Interviewer: How does a small protein grip both an exposed strand, with backbone hydrogen bonds to satisfy, and the hydrophobic and charged side chains beside it? That is the problem posed by this site on the mycobacterial lipoprotein LpqE.

The target sequence is: MLISASDIGADTTLGPPQQNPGGVAGVAVTFSNNAKTHTIDDLLVVFTDPAAAAQGAKDRPASLSKYVTGAPQPFSVGTNGIIVVGPSPDNTKSVTYVVFAEGKVVVDLEFDSGPNDAAPQDFVLDVAKKQDEAVKSRVS

The starting minibinder is: HTFPIVATMRASREMAEENKEVFKELGILLAAYEAEVESVEEVETLEEIEPGLYELEIDFTFRRKN

In silico complex, binder last:
Amino acid sequence: MLISASDIGADTTLGPPQQNPGGVAGVAVTFSNNAKTHTIDDLLVVFTDPAAAAQGAKDRPASLSKYVTGAPQPFSVGTNGIIVVGPSPDNTKSVTYVVFAEGKVVVDLEFDSGPNDAAPQDFVLDVAKKQDEAVKSRVS
Amino acid sequence: HTFPIVATMRASREMAEENKEVFKELGILLAAYEAEVESVEEVETLEEIEPGLYELEIDFTFRRKN
């Protein structure tokens, strides 16, 4: 079964999986508390091969200004890992955006919280590492 | 005292099954960010929303220690 990012409900500006020959599989999941004061959007996009995924992660920072205001910094998970921390463009929430590649998969994580309540860095790192470990174990 | 977290996943059936355990672990991490947790109950609902596309909802109910 081939599904696109739009089929899984992902709101991504990195471009649709149709950039990869042979179609796309992916997973989108949203975690939220009842008050919606903390959410995590987790998107996994499967590319044709690892080189394509690495390029996908490398290309993602160009479109992150739609979601978060801030300068991309290196992030030590996966391949071409990038983190951006700052307010949303409408200044209504604190956002941490993480993207990296592992194998054929690009992982795209958005942590949203109230203004001045940014997700703690150790929490962000724990989530990213756990998702990366899961991707690694699936590939092996 | 209890509080809920909801995870809503969309994927093929195979990918939903492959990823649901790690997503349960992530839900628990999010809960720990909210409060010190004593226990958790999880309810899963799986529904095909379009041909080949499934929505797996995991409804967590966490009991906080205080």
């Amino acid at each position: 079964m081939l599904i696109s990012a739009s089929d899984i409900g992902a709101d991504t500006t990195l471009g649709p999986p149709q950039q990869n020959p042979g179609g796309v599989a992916g997973v989108a999941v949203t975690f939220s508390n009842n008050a919606k004061t903390h959410t995590i959007d987790d998107l996994l996009v499967v590319f044709t091969d690892p080189a394509a995924a690495a390029q996908g992660a490398k290309d993602r920072p160009a479109s992150l200004s739609k979601y978060v205001t801030g300068a991309p910094q290196p992030f030590s998970v996966g391949t071409n890992g990038i983190i951006v921390v700052g307010p949303s463009p409408d200044n209504t929430k604190s956002v941490t955006y993480v993207v990296f590649a592992e194998g054929k998969v690009v992982v795209d994580l958005e942590f949203d919280s109230g203004p001045n309540d940014a997700a703690p860095q150790d929490f962000v790192l724990d989530v990213a590492k756990k998702q990366d470990e899961a991707v690694k174990s699936r590939v092996s | 005292h209890t509080f809920p977290i909801v995870a809503t996943m969309r994927a093929s059936r195979e990918m939903a099954e492959e990823n649901k355990e790690v997503f349960k672990e992530l839900g628990i991490l999010l809960a720990a960010y909210e409060a010190e947790v004593e226990s958790v109950e999880e309810v899963e609902t799986l529904e095909e929303i379009e041909p080949g596309l499934y929505e797996l909802e995991i409804d967590f109910t966490f009991r906080r220690k205080n």

Designer: The binder pairs its first strand with target Ala28, Thr30 and Ser32, and lays its helix across target Val27, Phe31 and the helix from Phe123 to Arg138. All structures and binding outcomes here are computed, not measured.

Interviewer: What happens with T8D, A35G and E57R?

Designer: Predicted binding is improved, and this candidate becomes the baseline. Binder Asp8 keeps threonine's backbone hydrogen bond to target Thr30, while positions 35 and 57 make no lasting contact. Binder Met15 gains target Met1, but no single mutation can be credited.

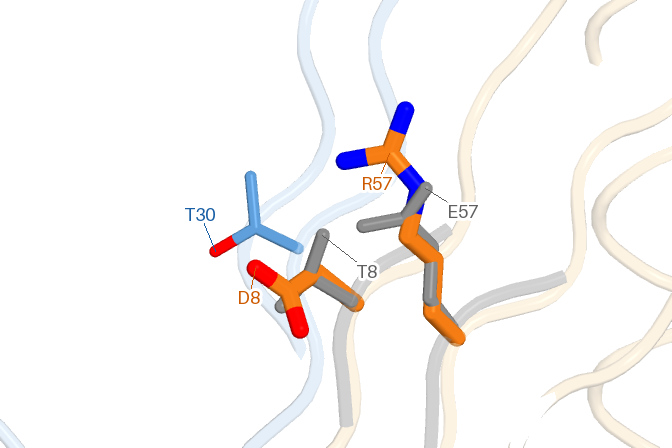
T8D and E57R are shown with target Thr30, with old side chains gray, new ones orange and target residues blue. Here and below, any dashes link polar atoms that lie close in one sampled model; only those that persist from model to model count as bonds in the text.

Interviewer: And L53Q?

Designer: It ranks far worse, so the baseline stays. Binder Leu53 brushes target Leu2 and Ile3; glutamine loses that contact, and binder Met15 loses target Met1. Even this light hydrophobic contact may help hold the target's N-terminal segment.

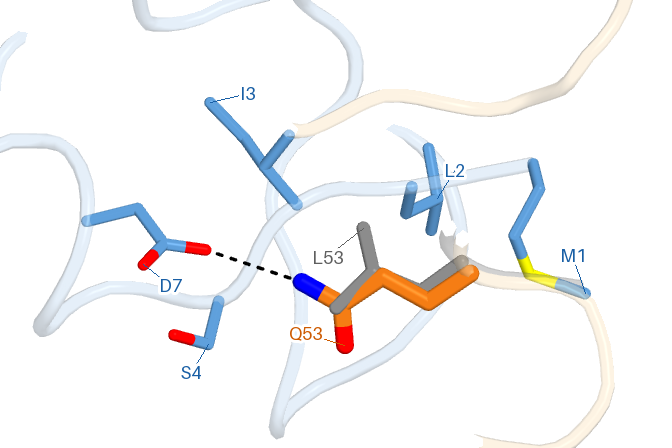
L53Q is shown with target Leu2, Ile3 and Asp7.

Interviewer: What does A11F do?

Designer: It underperforms badly in silico and is dropped. Binder Ala11 rests against target Val27, whereas phenylalanine yields no reliable bound structure. The ring probably needs more room than this spot offers.

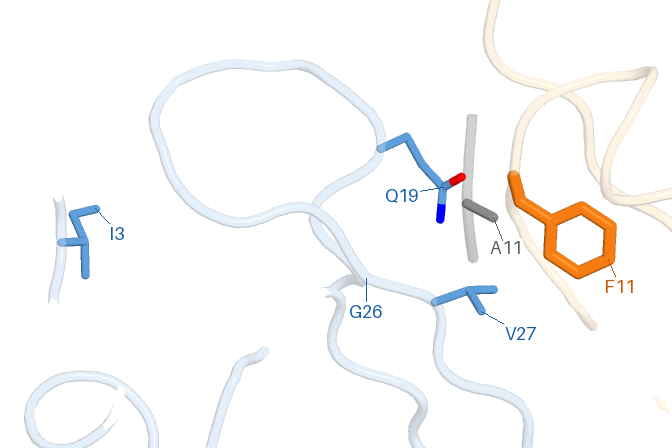
A11F is shown with target Ile3, Gln19, Gly26 and Val27.

Interviewer: How about V6A, R10Q and L53E?

Designer: That candidate ranks far lower and is discarded, its placement uncertain. In the baseline, binder Val6 and Arg10 pair with the backbone of target Ser32 and Ala28. Alanine favors strands less than valine, and position 53 again turns polar, but these effects cannot be separated.

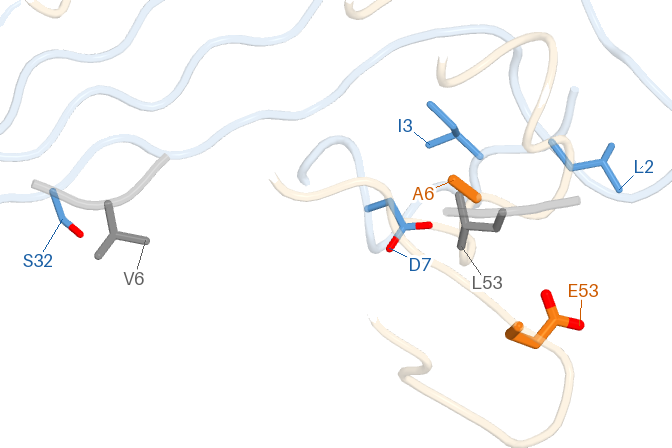
V6A and L53E, overlaid on the baseline pose, are shown with target Leu2, Ile3, Asp7 and Ser32.

Interviewer: What comes of M15E, V22E and L26Y?

Designer: Predicted binding is sharply reduced, and the baseline stands. Binder Met15 normally covers target Gly26 and Val27, Val22 meets target Ala134, and Leu26 meets target Phe31 and Val127. The candidate has no dependable pose, plausibly because charge and bulk disrupt this hydrophobic face.

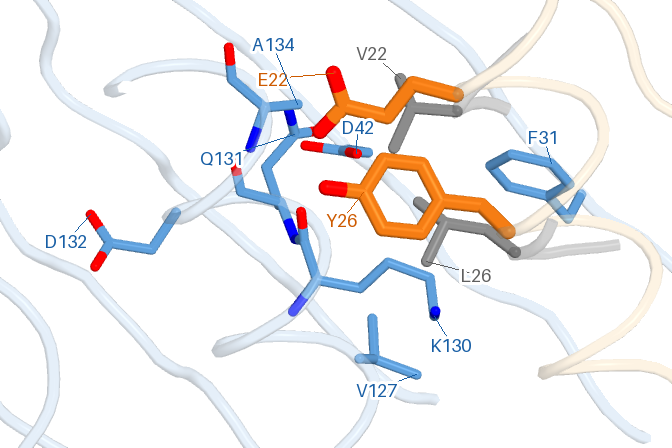
L26Y and V22E, overlaid on the baseline pose, are shown with target Phe31, Val127, Lys130 and Ala134.

Interviewer: What about L30F?

Designer: It outperforms the baseline in silico and replaces it. Binder Leu30 meets target Phe31; phenylalanine also reaches target Ser32, Asn33 and His38. Binder Ile5 gains target Ser32, although Met15 loses target Met1. The broad ring seems to fill space that leucine leaves open.

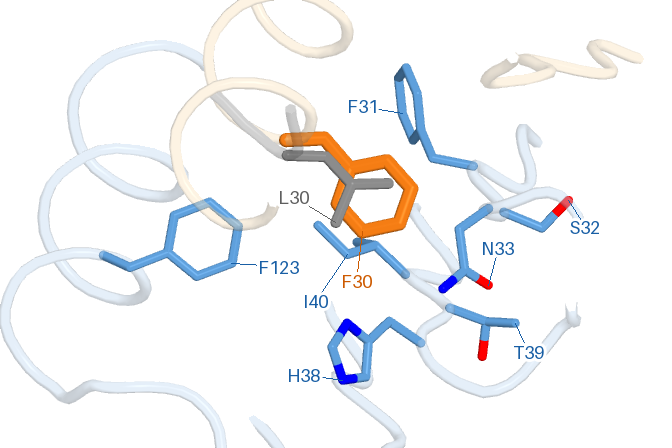
L30F is shown with target Phe31, Ser32, Asn33 and His38.

Interviewer: And V6T, M15L and L26A?

Designer: Together they rank far worse and are set aside. No trustworthy complex emerges. Alanine probably cannot reach target Phe31 and Val127 as binder Leu26 does, though the substitutions at binder Val6 and Met15 could also contribute.

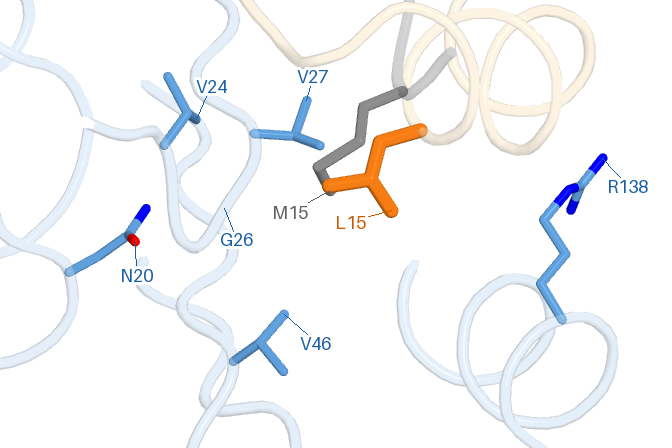
M15L is shown with target Val24, Gly26, Val27 and Val46.

Interviewer: How does A31G fare?

Designer: It ranks higher and is carried forward. Neither alanine nor glycine at this binder position holds a target contact, and glycine usually destabilizes helices, so the contacts leave the gain unexplained.

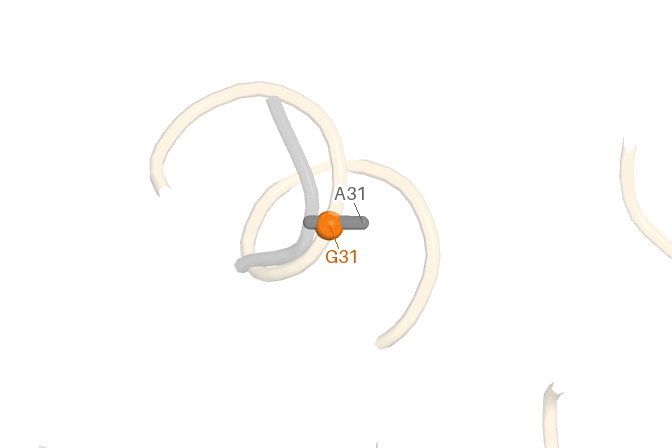
A31G is shown with no target residue close enough to draw.

Interviewer: What follows from E42I?

Designer: Predicted binding is reduced, so binder Glu42 stays. Neither side chain engages the target, yet binder Arg10 loses its backbone hydrogen bond to target Ala28. That suggests an indirect effect on strand pairing.

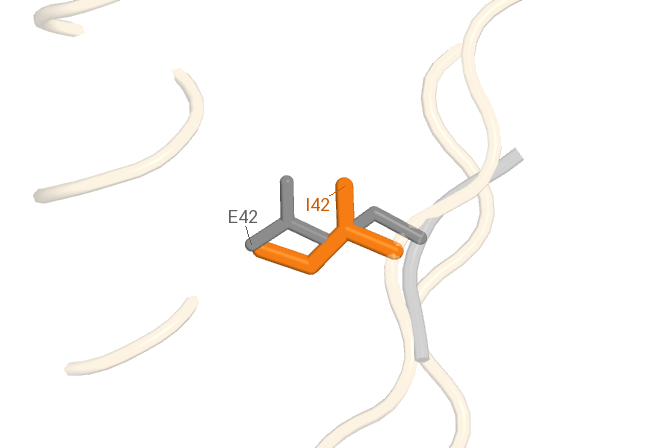
E42I is shown without any target residue in range.

Interviewer: And A16L, E42I and E50S together?

Designer: This candidate ranks lower and is not kept. Binder Leu16 now grazes target Val27 and Asn19 settles against it, but Met9 loses it. Binder positions 42 and 50 stay out of contact. The bond from binder Arg10 to target Ala28 disappears again, consistent with E42I's effect alone.

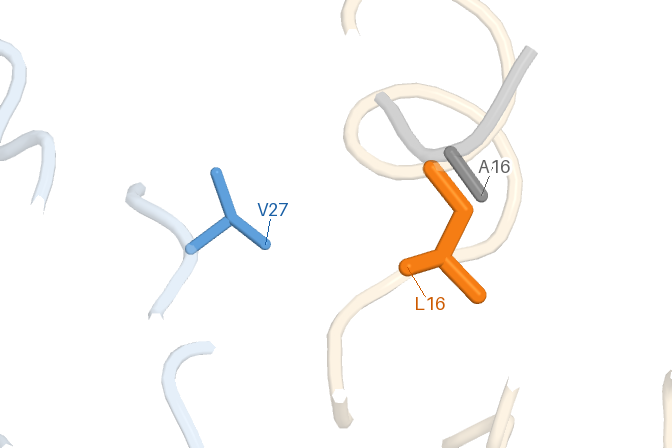
A16L is shown with target Val27.

Interviewer: What about E25L, A32K, V43S and E47T?

Designer: The combination ranks better and becomes the baseline. Binder position 25 gives up its salt bridge to target Lys130, Leu26 also loses that lysine, and Pro51 gains target Met1. None of the new side chains has a persistent target contact. The salt bridge is dispensable in this combination, but the source of the gain is unclear.

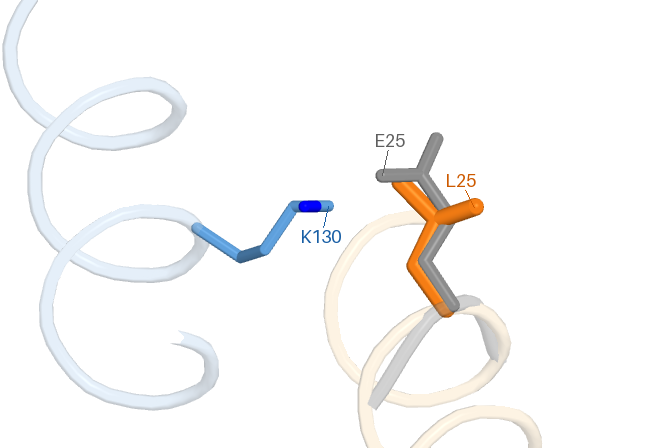
E25L is shown with target Lys130.

Interviewer: How do V22A, F30Y and Y33K perform?

Designer: They underperform by a wide margin in silico, leaving the baseline intact. Binder Ala22 only skims target Ala134, while Lys33 still meets target Phe123. Binder Tyr30 adds hydrogen bonds to the backbone of target Asn33 and His38 but loses target Thr39, and binder Glu34 loses its bonds to those same asparagine and histidine residues. The new hydroxyl may displace existing interactions, though it is not tested alone.

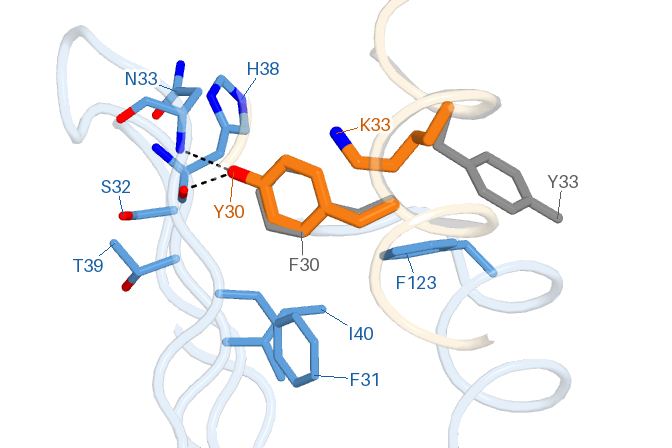
F30Y and Y33K are shown with target Phe31, Asn33, His38 and Phe123.

Interviewer: And N19E?

Designer: It ranks worse and is dropped. Binder Asn19 lightly contacts target Val27, Leu44 and Arg138; glutamate forms a salt bridge with that arginine, and binder Leu29 gains target Phe123. Perhaps stripping water from a charge beside hydrophobic residues costs more than the bridge returns.

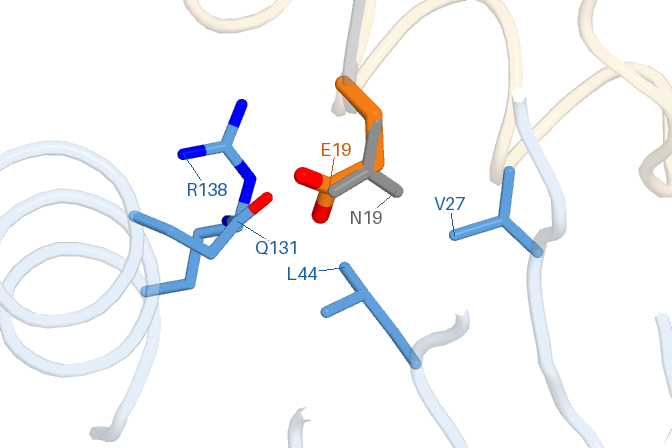
N19E is shown with target Val27, Leu44, Gln131 and Arg138.

Interviewer: What do M9H, E18S, V22E and F23I give?

Designer: Predicted binding is greatly reduced, so none is kept. Binder His9 and Ser18 gain hydrogen bonds to target Ala28 and Arg138, respectively, and Glu22 still meets target Ala134. But binder Ile23 misses target Val27, which phenylalanine reaches. The pose shifts, separating binder Arg10, Ala11 and Met15 from target Ala28, Val27 and Gly26, respectively. The new polar bonds apparently cannot compensate.

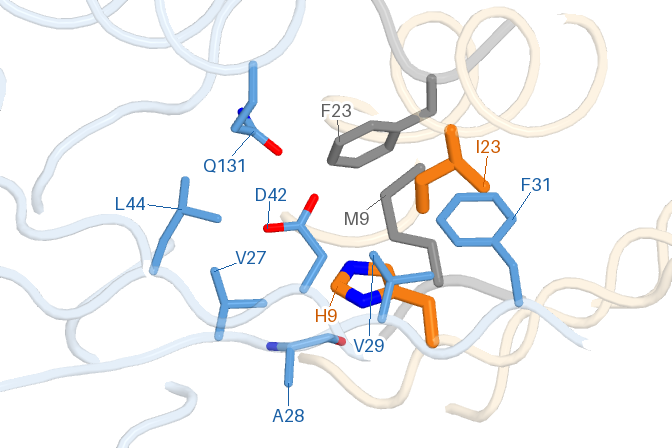
F23I and M9H are shown with target Val27, Ala28, Val29 and Phe31.

Interviewer: How about E34Y, P51A and L53Y?

Designer: This candidate ranks far lower, and the baseline holds. Binder Tyr34 lies against target His38 and Phe123, without glutamate's hydrogen bonds to target Asn33 and His38. Binder Ala51 loses target Met1. Binder position 53, by now against target Ile3 and Asp7, moves as tyrosine to target Leu14, Gly15 and Pro16. Any of these changes could be costly.

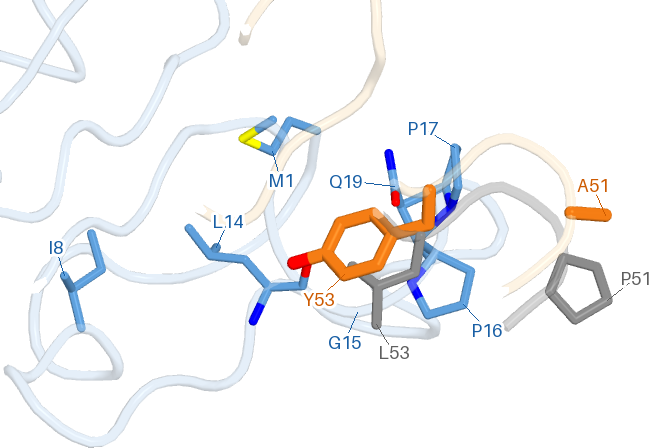
L53Y and P51A are shown with target Met1, Leu14, Gly15 and Pro16.

Interviewer: And P4H, E18Q, P51M and L53Y?

Designer: The candidate ranks worse and is not adopted. Binder His4 keeps target Asn34, and Gln18 leans more firmly on target Arg138. However, binder Met51 trades target Met1 for glancing contacts with Pro16 and Gln18, and binder Tyr53 again leaves target Ile3 and Asp7. Releasing the N-terminal segment may be a shared cost of both L53Y candidates.

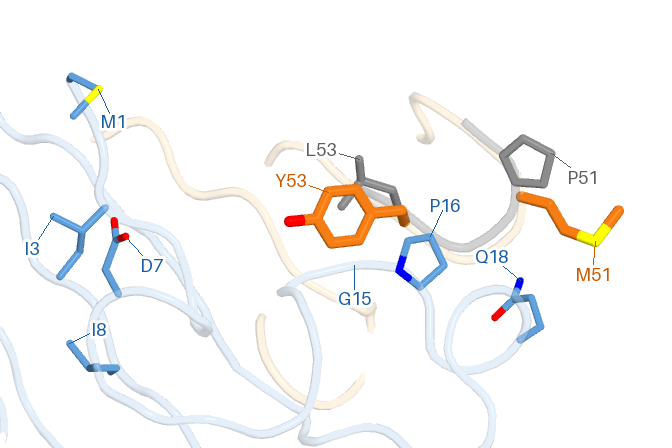
L53Y and P51M are shown with target Met1, Ile3, Asp7, Gly15 and Pro16.

Interviewer: Which design ranks highest overall?

Designer: The one carrying T8D, E25L, L30F, A31G, A32K, A35G, V43S, E47T and E57R. It ranks far better than the start, with a confidently predicted interface.

Its sequence is: HTFPIVADMRASREMAEENKEVFKLLGILFGKYEGEVESVEESETLTEIEPGLYELRIDFTFRRKN

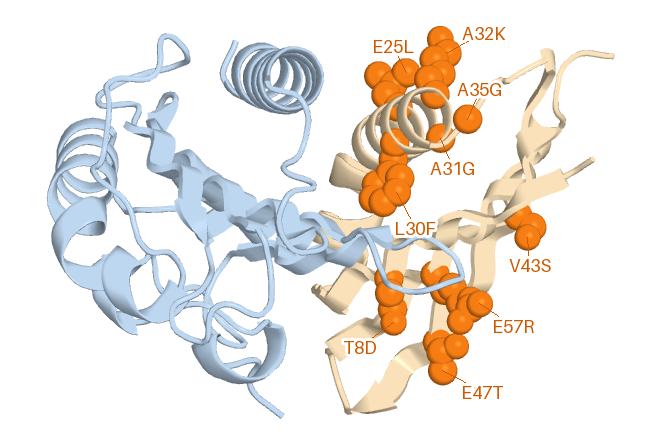
The final complex shows the target in pale blue, the binder in pale orange and the changed side chains as orange spheres.

Interviewer: What does this target want from a binder?

Designer: The predictions favor backbone pairing from binder positions 6, 8 and 10 to target Ser32, Thr30 and Ala28, with a small residue at 11. They favor hydrophobic binder Met9, Met15, Val22, Phe23 and Leu26 over the patch around target Val27, Phe31 and Ala134, though that evidence comes from combined mutations.

Single mutations support binder Phe30 between target Phe31 and His38, Leu53 beside target Ile3, and, without a clear reason, Gly31. The best model also keeps binder Glu34 hydrogen-bonded to target Asn33 and His38, and Pro51 against target Met1.

The predictions disfavor a bulky ring at binder position 11, glutamate at 19, isoleucine at 42 and a polar residue at 53. They also caution against trading hydrophobic fit or strand pairing for an extra salt bridge or hydrogen bond.